Fitting a nanobody to a plasmid stabilization protein

This site on a plasmid stabilization protein from Campylobacterota posed two chemical problems at once: a strand offered backbone groups for hydrogen bonding, while a neighbouring helix mixed greasy side chains with polar and charged ones. None of these binders was made or tested; all structures and outcomes were computed.

Target sequence: MHNIKSIVFSKKATHRLTKITDFIYNQSQSETITLAYMARLKQYIFNILIQFPESGRKAEEYGKAIRKLVYQGYSILYRINEPKERIEIVNIFRENLP

Starting nanobody sequence: QVQLVESGGGMVQPGGSLRLSCAASGFTSSILGDSWVRRAPGKGPEWVSTIYTSDGSTYYADSVKGRFTISRDNAKNTLYLQMNSLKPEDTALYYCARPVESEDGLILTIYWGQGTQVTVSS

Computed backbone of the complex, before any changes:
Amino acid sequence: MHNIKSIVFSKKATHRLTKITDFIYNQSQSETITLAYMARLKQYIFNILIQFPESGRKAEEYGKAIRKLVYQGYSILYRINEPKERIEIVNIFRENLP
Amino acid sequence: QVQLVESGGGMVQPGGSLRLSCAASGFTSSILGDSWVRRAPGKGPEWVSTIYTSDGSTYYADSVKGRFTISRDNAKNTLYLQMNSLKPEDTALYYCARPVESEDGLILTIYWGQGTQVTVSS
């Protein structure tokens, strides 16, 4: 019944976010557009997982206790750490790209 | 240290209005938005609305669109939720929430207020 206190990104997920950031910047040539885009992506992750932490399908092909959400072509792999009231983002990637 | 304090809740009849406030103390930088989230009796948290600090754009859950308006006074560091045409299903404990990123981007800490009760009943 407690609110989720944190969302933690693995080093792999953070690296993928950096790649997405670079891609959007290269396409838009705008720091403002890039920051807004990345803020919206993270905000979506926040909004869905604080409401429905179990909404991602079980996706244990990617590891123990892994769940998967899809948003605008991004796959978001995560675990729920109930004792720490924390979501752990393991990876973020696009399903249509290597 | 960030502290968030909600106020403005109360009892109203269906069709009534309330304005919630969320006063923030402790200065933080964040590219993410401030949000209102509510918990109805016996239910989990439901996202209500977000306002982005960067560009001021606003977003609403379908259940409240057209009835609720989120706004922010940056000079007062205060978030507002104007709730009109209230319905019994809006009865809930309303929280403000501010996600704040660590400098390395590895941790998103979510600061919550204590909540303010809104009760809509005849």

Residues were numbered sequentially along each chain, not by an antibody scheme. In the starting nanobody, the first baseline, CDR3 loop residues Leu106, Leu108 and Ile110 paired backbone to backbone with target Phe9, Ile7 and Lys5. The CDR1 and CDR2 loops met the helix around target Gln43, and binder Pro99 rested on target Phe46.

With Ser35 to His and Tyr59 to Thr, the first design was predicted to bind about as tightly as the baseline. Binder position 35 traded a hydrogen bond to target Gln43 for packing on Phe46, while position 59 lost its hydrogen bond to target Arg40. The new packing may have offset these and other lost contacts. Neither mutation was kept.

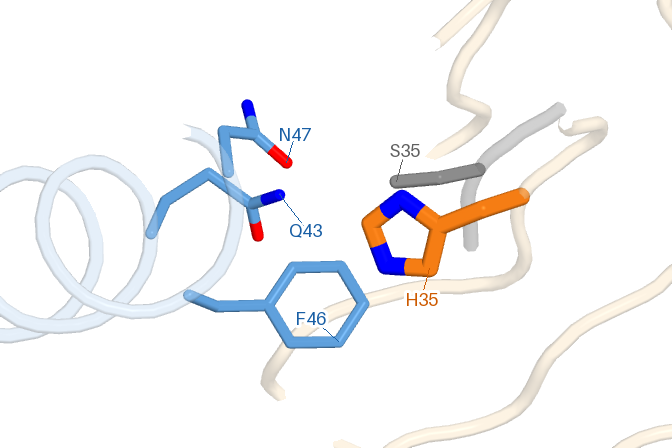
Ser35 to His near target Gln43, Phe46 and Asn47, with the old side chain gray, the new one orange and target residues blue. Throughout, dashed lines are the polar contacts of just the one model drawn; the text follows the consensus of the predictions, so the two can differ.

The Tyr52 to Phe and Leu108 to Lys mutations hurt predicted binding badly and were dropped. The binder's ring at 52 stayed on target Arg40 and Gln43 but left Ala39. Lys108 retained the backbone bond and packing with target Ile7, but brought a charge to a greasy spot near target Lys42, a plausible cost.

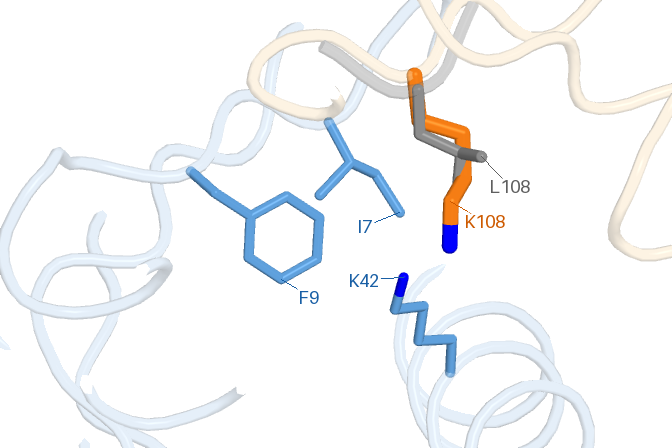
Leu108 to Lys, with target Ile7, Phe9 and Lys42.

The binder was next changed by Ile110 to Trp. A large predicted impairment followed, so isoleucine stayed. It had nestled among target residues Ile4 through Ile7 and Phe46, its backbone bonded to Lys5. Tryptophan bonded to Ile7 instead, and binder Leu108 now paired with target Phe9. The bulky ring apparently pushed the strand pairing two residues along.

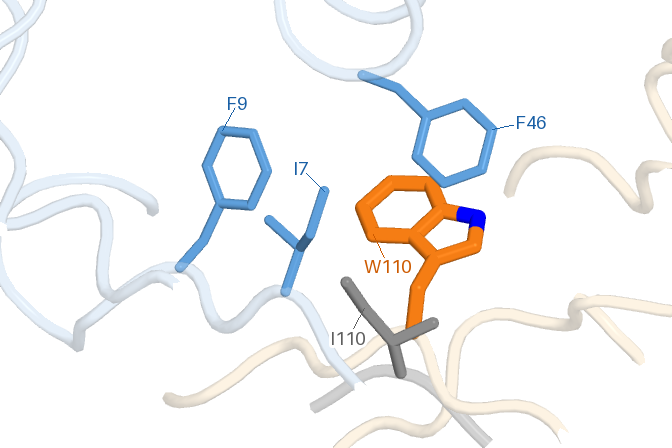
Ile110 to Trp, with the old binder laid onto the new pose beside target Ile7, Phe9 and Phe46.

When Tyr52 to Phe and Leu108 to Ile went ahead, the baseline was outperformed in predicted binding, and this design replaced it. Phe52 covered target Ala39, Arg40 and Gln43 as tyrosine had. Ile108 kept the backbone bond to target Ile7 but moved its packing from Ile7 to Phe9. Neither mutation could claim the gain alone, but the earlier Phe52 design differed only at 108, which implicated lysine in that loss.

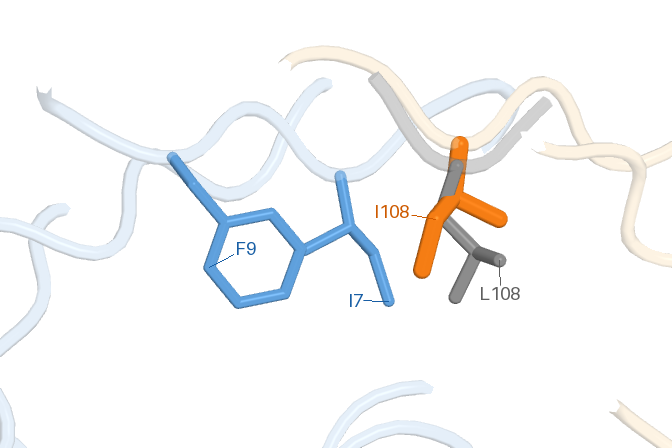
Leu108 to Ile, with target Ile7 and Phe9.

Incorporating Thr50 to Pro and Thr109 to Ser sharply reduced predicted affinity, and the baseline stood. Either residue at 109 only grazed target Lys5 and Ser6. Pro50 gave up threonine's contact with target Gln43, and binder Gly33 and Ser35 lost their hydrogen bonds to it. Proline, which lacks a backbone amide hydrogen, may have distorted this face of the nanobody.

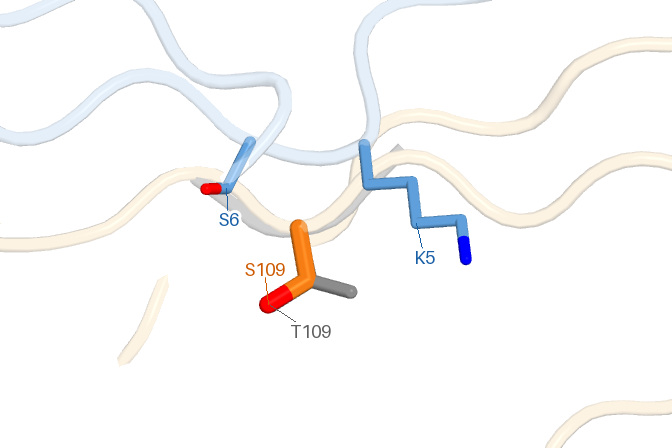
Thr109 to Ser, with target Lys5 and Ser6.

For Phe52 to His with Ala97 to Trp, the predicted interface was far worse than the baseline's, and both were discarded. Phe52 had lain against the target helix, and Ala97 had just reached target Phe46. The variant could not be placed reliably on the target, so crowding by tryptophan remained only a guess.

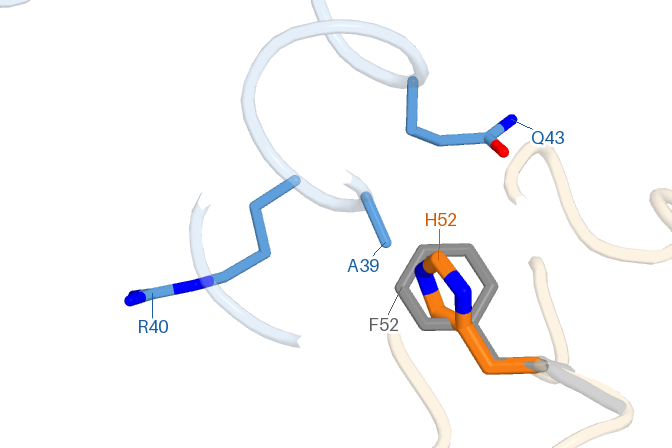
Phe52 to His, with the variant laid onto the earlier design's pose beside target Ala39, Arg40 and Gln43.

With Val100 to Thr and Ile107 to Glu, the modelled binder held on about as tightly as before, and neither was kept. Position 100 made no lasting target contact in either form. Glu107 lay against target Val8 as isoleucine had, perhaps using its hydrocarbon stem while its charge stayed in water.

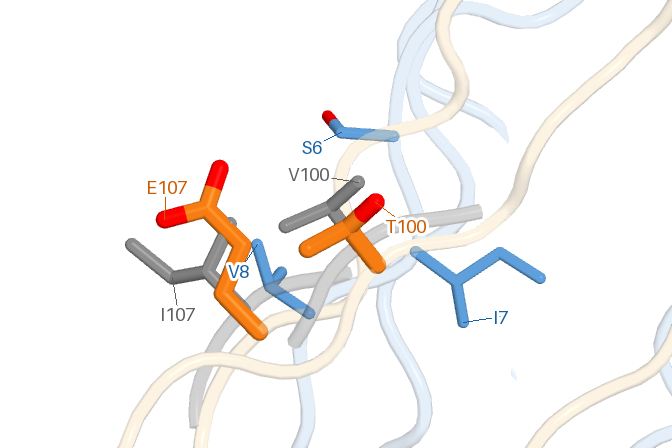
Ile107 to Glu and Val100 to Thr, with target Ser6, Ile7 and Val8.

The Phe52 to Asn and Thr109 to Leu mutations hurt predicted binding and were set aside. Leu109, like threonine, merely brushed the target strand. The small, polar Asn52 lost the ring's packing on target Ala39, Arg40 and Gln43, probably the larger cost, and binder Ser35 lost its hydrogen bond to Gln43.

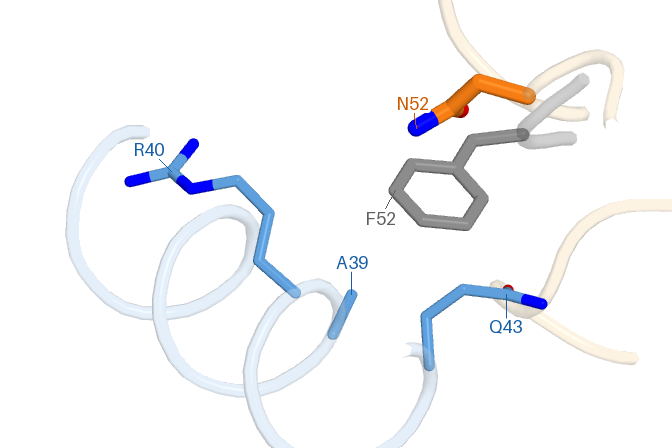
Phe52 to Asn, with target Ala39, Arg40 and Gln43.

Another design combined Leu32 to Tyr with Thr109 to Ile. Predicted binding was severely impaired, leaving the baseline in place. Tyr32 kept leucine's packing on target Lys42 and added a hydrogen bond to it, while position 109 stayed peripheral. Binder Ser35 again lost its bond to target Gln43, but the contacts hardly explained so large a drop.

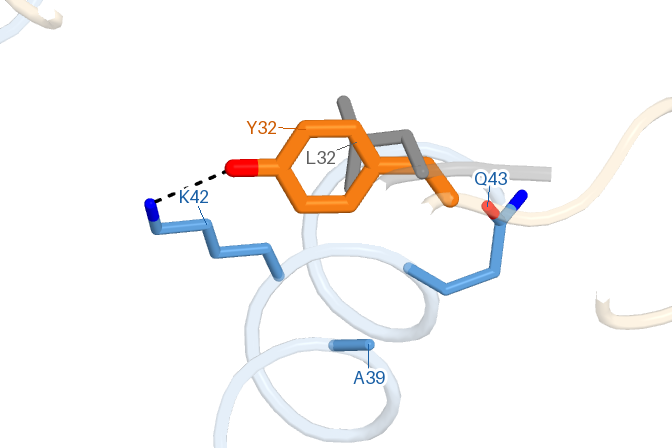
Leu32 to Tyr, with target Ala39, Lys42 and Gln43.

When Pro99 to Ser went ahead, the baseline remained the better predicted binder. Serine still touched target Phe46, but the nanobody shifted. Its Leu32, Phe52 and Ile108 reached Phe46, while its Gly33, Ser35 and Thr50 let go of target Gln43. A hydroxyl may have been a poor neighbour for the aromatic ring.

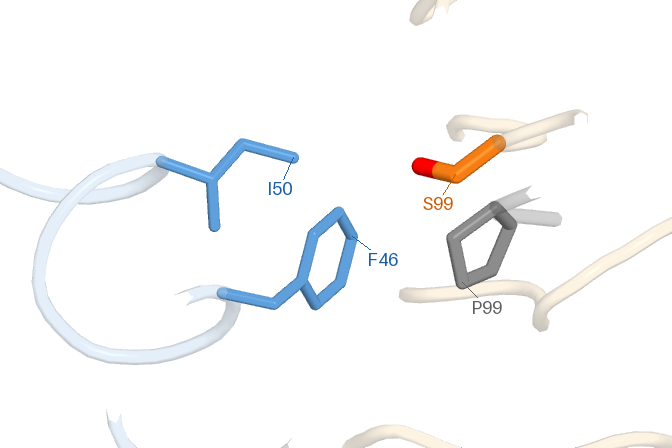
Pro99 to Ser, with target Phe46 and Ile50.

Incorporating Leu106 to Ser boosted predicted affinity and set a new baseline. Serine preserved the backbone bond to target Phe9 but shed the packing on Thr14, and binder Tyr59 gained packing on target Arg40. A small polar residue may have suited this end of the pairing, though the contacts gave no clear reason.

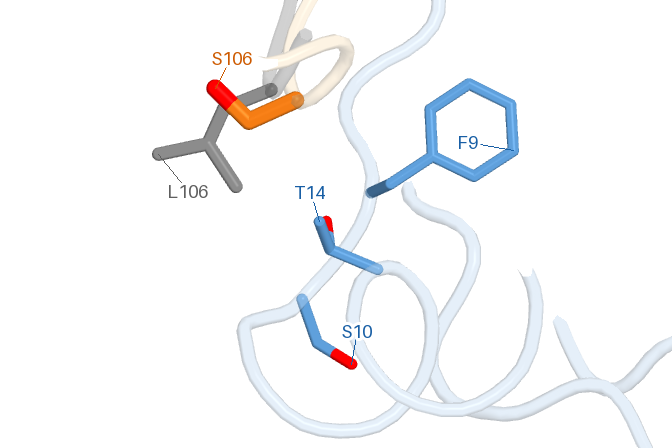
Leu106 to Ser, with target Phe9, Ser10 and Thr14.

For Gly56 to Asp, the predicted interface was about equal to the baseline's, so glycine stayed. Neither residue had a consistent partner on the target, and the added charge presumably faced water.

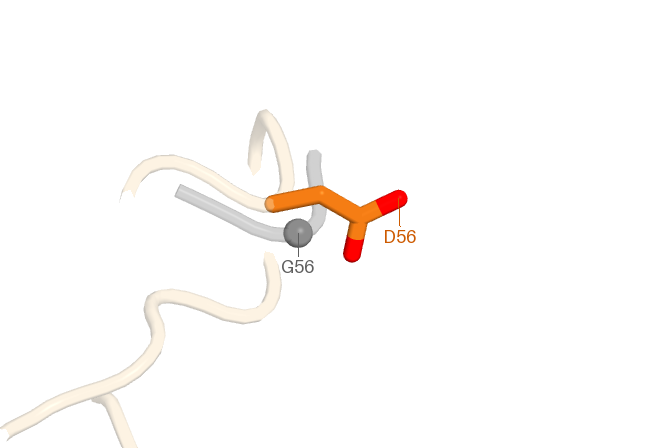
Gly56 to Asp, with no target residue near enough to draw.

With Pro99 to Ala, the binder was predicted to bind more tightly and became the baseline. Alanine stayed on target Phe46, joined by binder Leu32 and Phe52, and binder Thr50 gained a hydrogen bond to target Asn47. Some contacts with target Lys42, Gln43 and Asn47 were lost. Serine had also drawn neighbours onto Phe46, so alanine's advantage may have been making room while staying nonpolar.

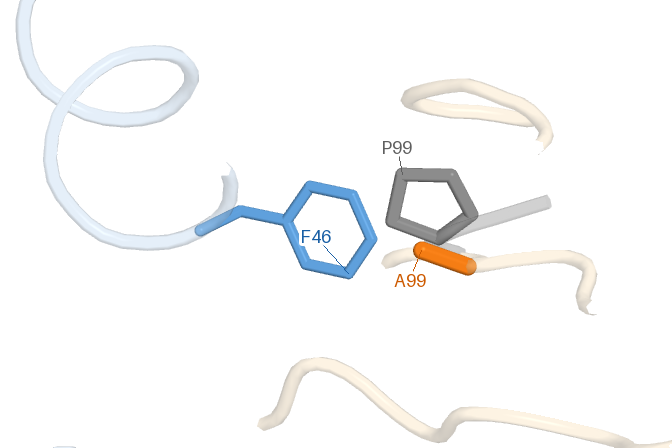
Pro99 to Ala, with target Phe46.

The Ile110 to Leu mutation hurt predicted binding and was dropped. Both isomers touched target Ile4, Lys5 and Phe46 and bonded to the Lys5 backbone. The contacts left the loss unexplained, although isoleucine's branching near the backbone generally favors a strand shape.

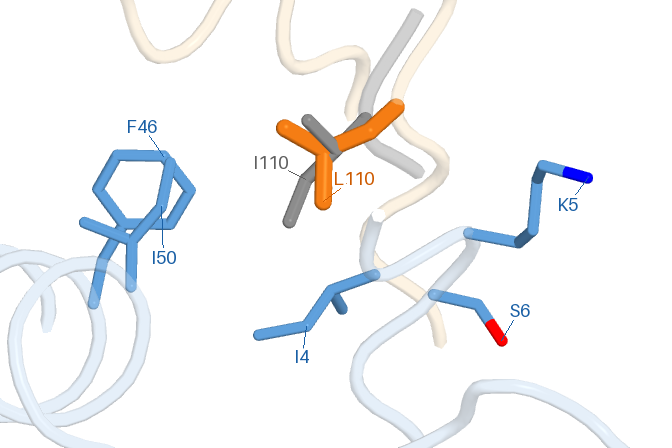
Ile110 to Leu, with target Ile4, Lys5, Ser6, Phe46 and Ile50.

The binder was then changed by Ser29 to Glu and Ile108 to Leu. Predicted binding weakened, and neither was kept. Position 29 remained off the interface. Leu108 kept its backbone bond and spread from target Phe9 to Ile7 and Lys42 as well. Fit may have mattered more than reach, though the glutamate could also have contributed.

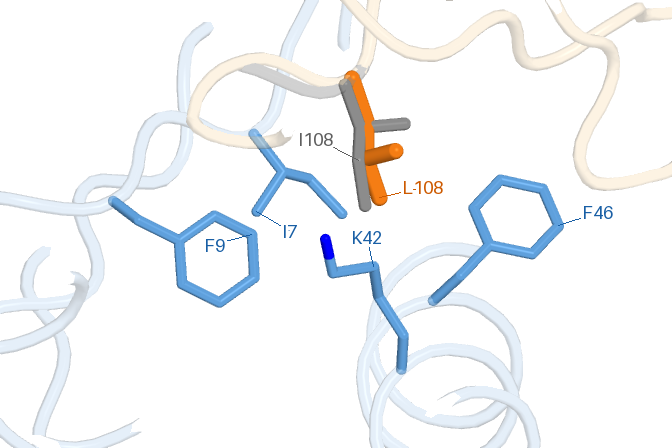
Ile108 to Leu, with target Ile7, Phe9, Lys42 and Phe46.

When Ser106 to Asp went ahead, the baseline was roughly matched in predicted binding, and serine stayed. Both residues held target Phe9 through the backbone alone, which probably explained the tolerance for charge.

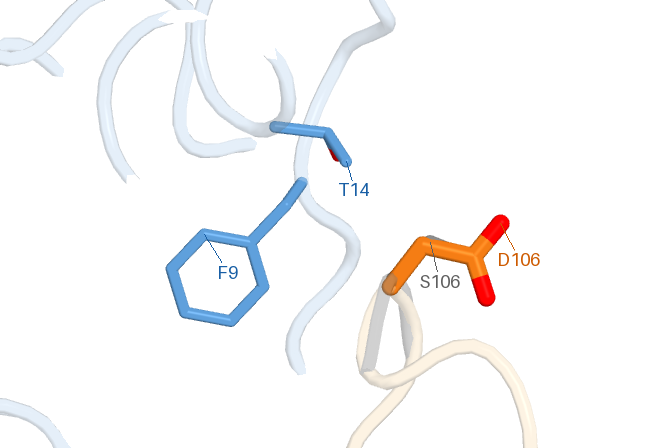
Ser106 to Asp, with target Phe9 and Thr14.

The best design overall carried Tyr52 to Phe, Pro99 to Ala, Leu106 to Ser and Leu108 to Ile. It was predicted to bind far better than the starting nanobody, with a confidently modelled interface.

Final sequence: QVQLVESGGGMVQPGGSLRLSCAASGFTSSILGDSWVRRAPGKGPEWVSTIFTSDGSTYYADSVKGRFTISRDNAKNTLYLQMNSLKPEDTALYYCARAVESEDGSIITIYWGQGTQVTVSS

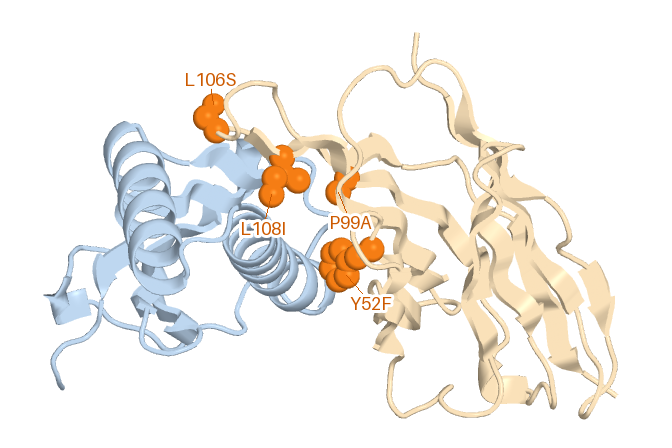
The whole final complex, with the target pale blue, the binder pale orange and side chains that differ from the start as orange spheres.

The predictions favored a binder whose positions 106, 108 and 110 paired with the backbone of target Phe9, Ile7 and Lys5, with a small polar residue at 106 and isoleucine at the other two. They also favored a nonpolar cover for target Phe46, built from binder Leu32, Phe52, Ile110 and a small alanine at 99. Around that core, binder Glu101 formed a salt bridge with target Lys42, binder Thr50 and Ser54 hydrogen-bonded to target Asn47 and Gln43, and framework Arg39, Trp47 and Trp112 held the target's amino terminus and the end of its helix.

The predictions disfavored lysine at binder position 108, tryptophan or leucine at 110 and serine at 99. Proline at 50, polar replacements for Phe52, tryptophan at 97, tyrosine at 32 and substitutions at 109 also warranted caution, although each was tried only alongside another mutation.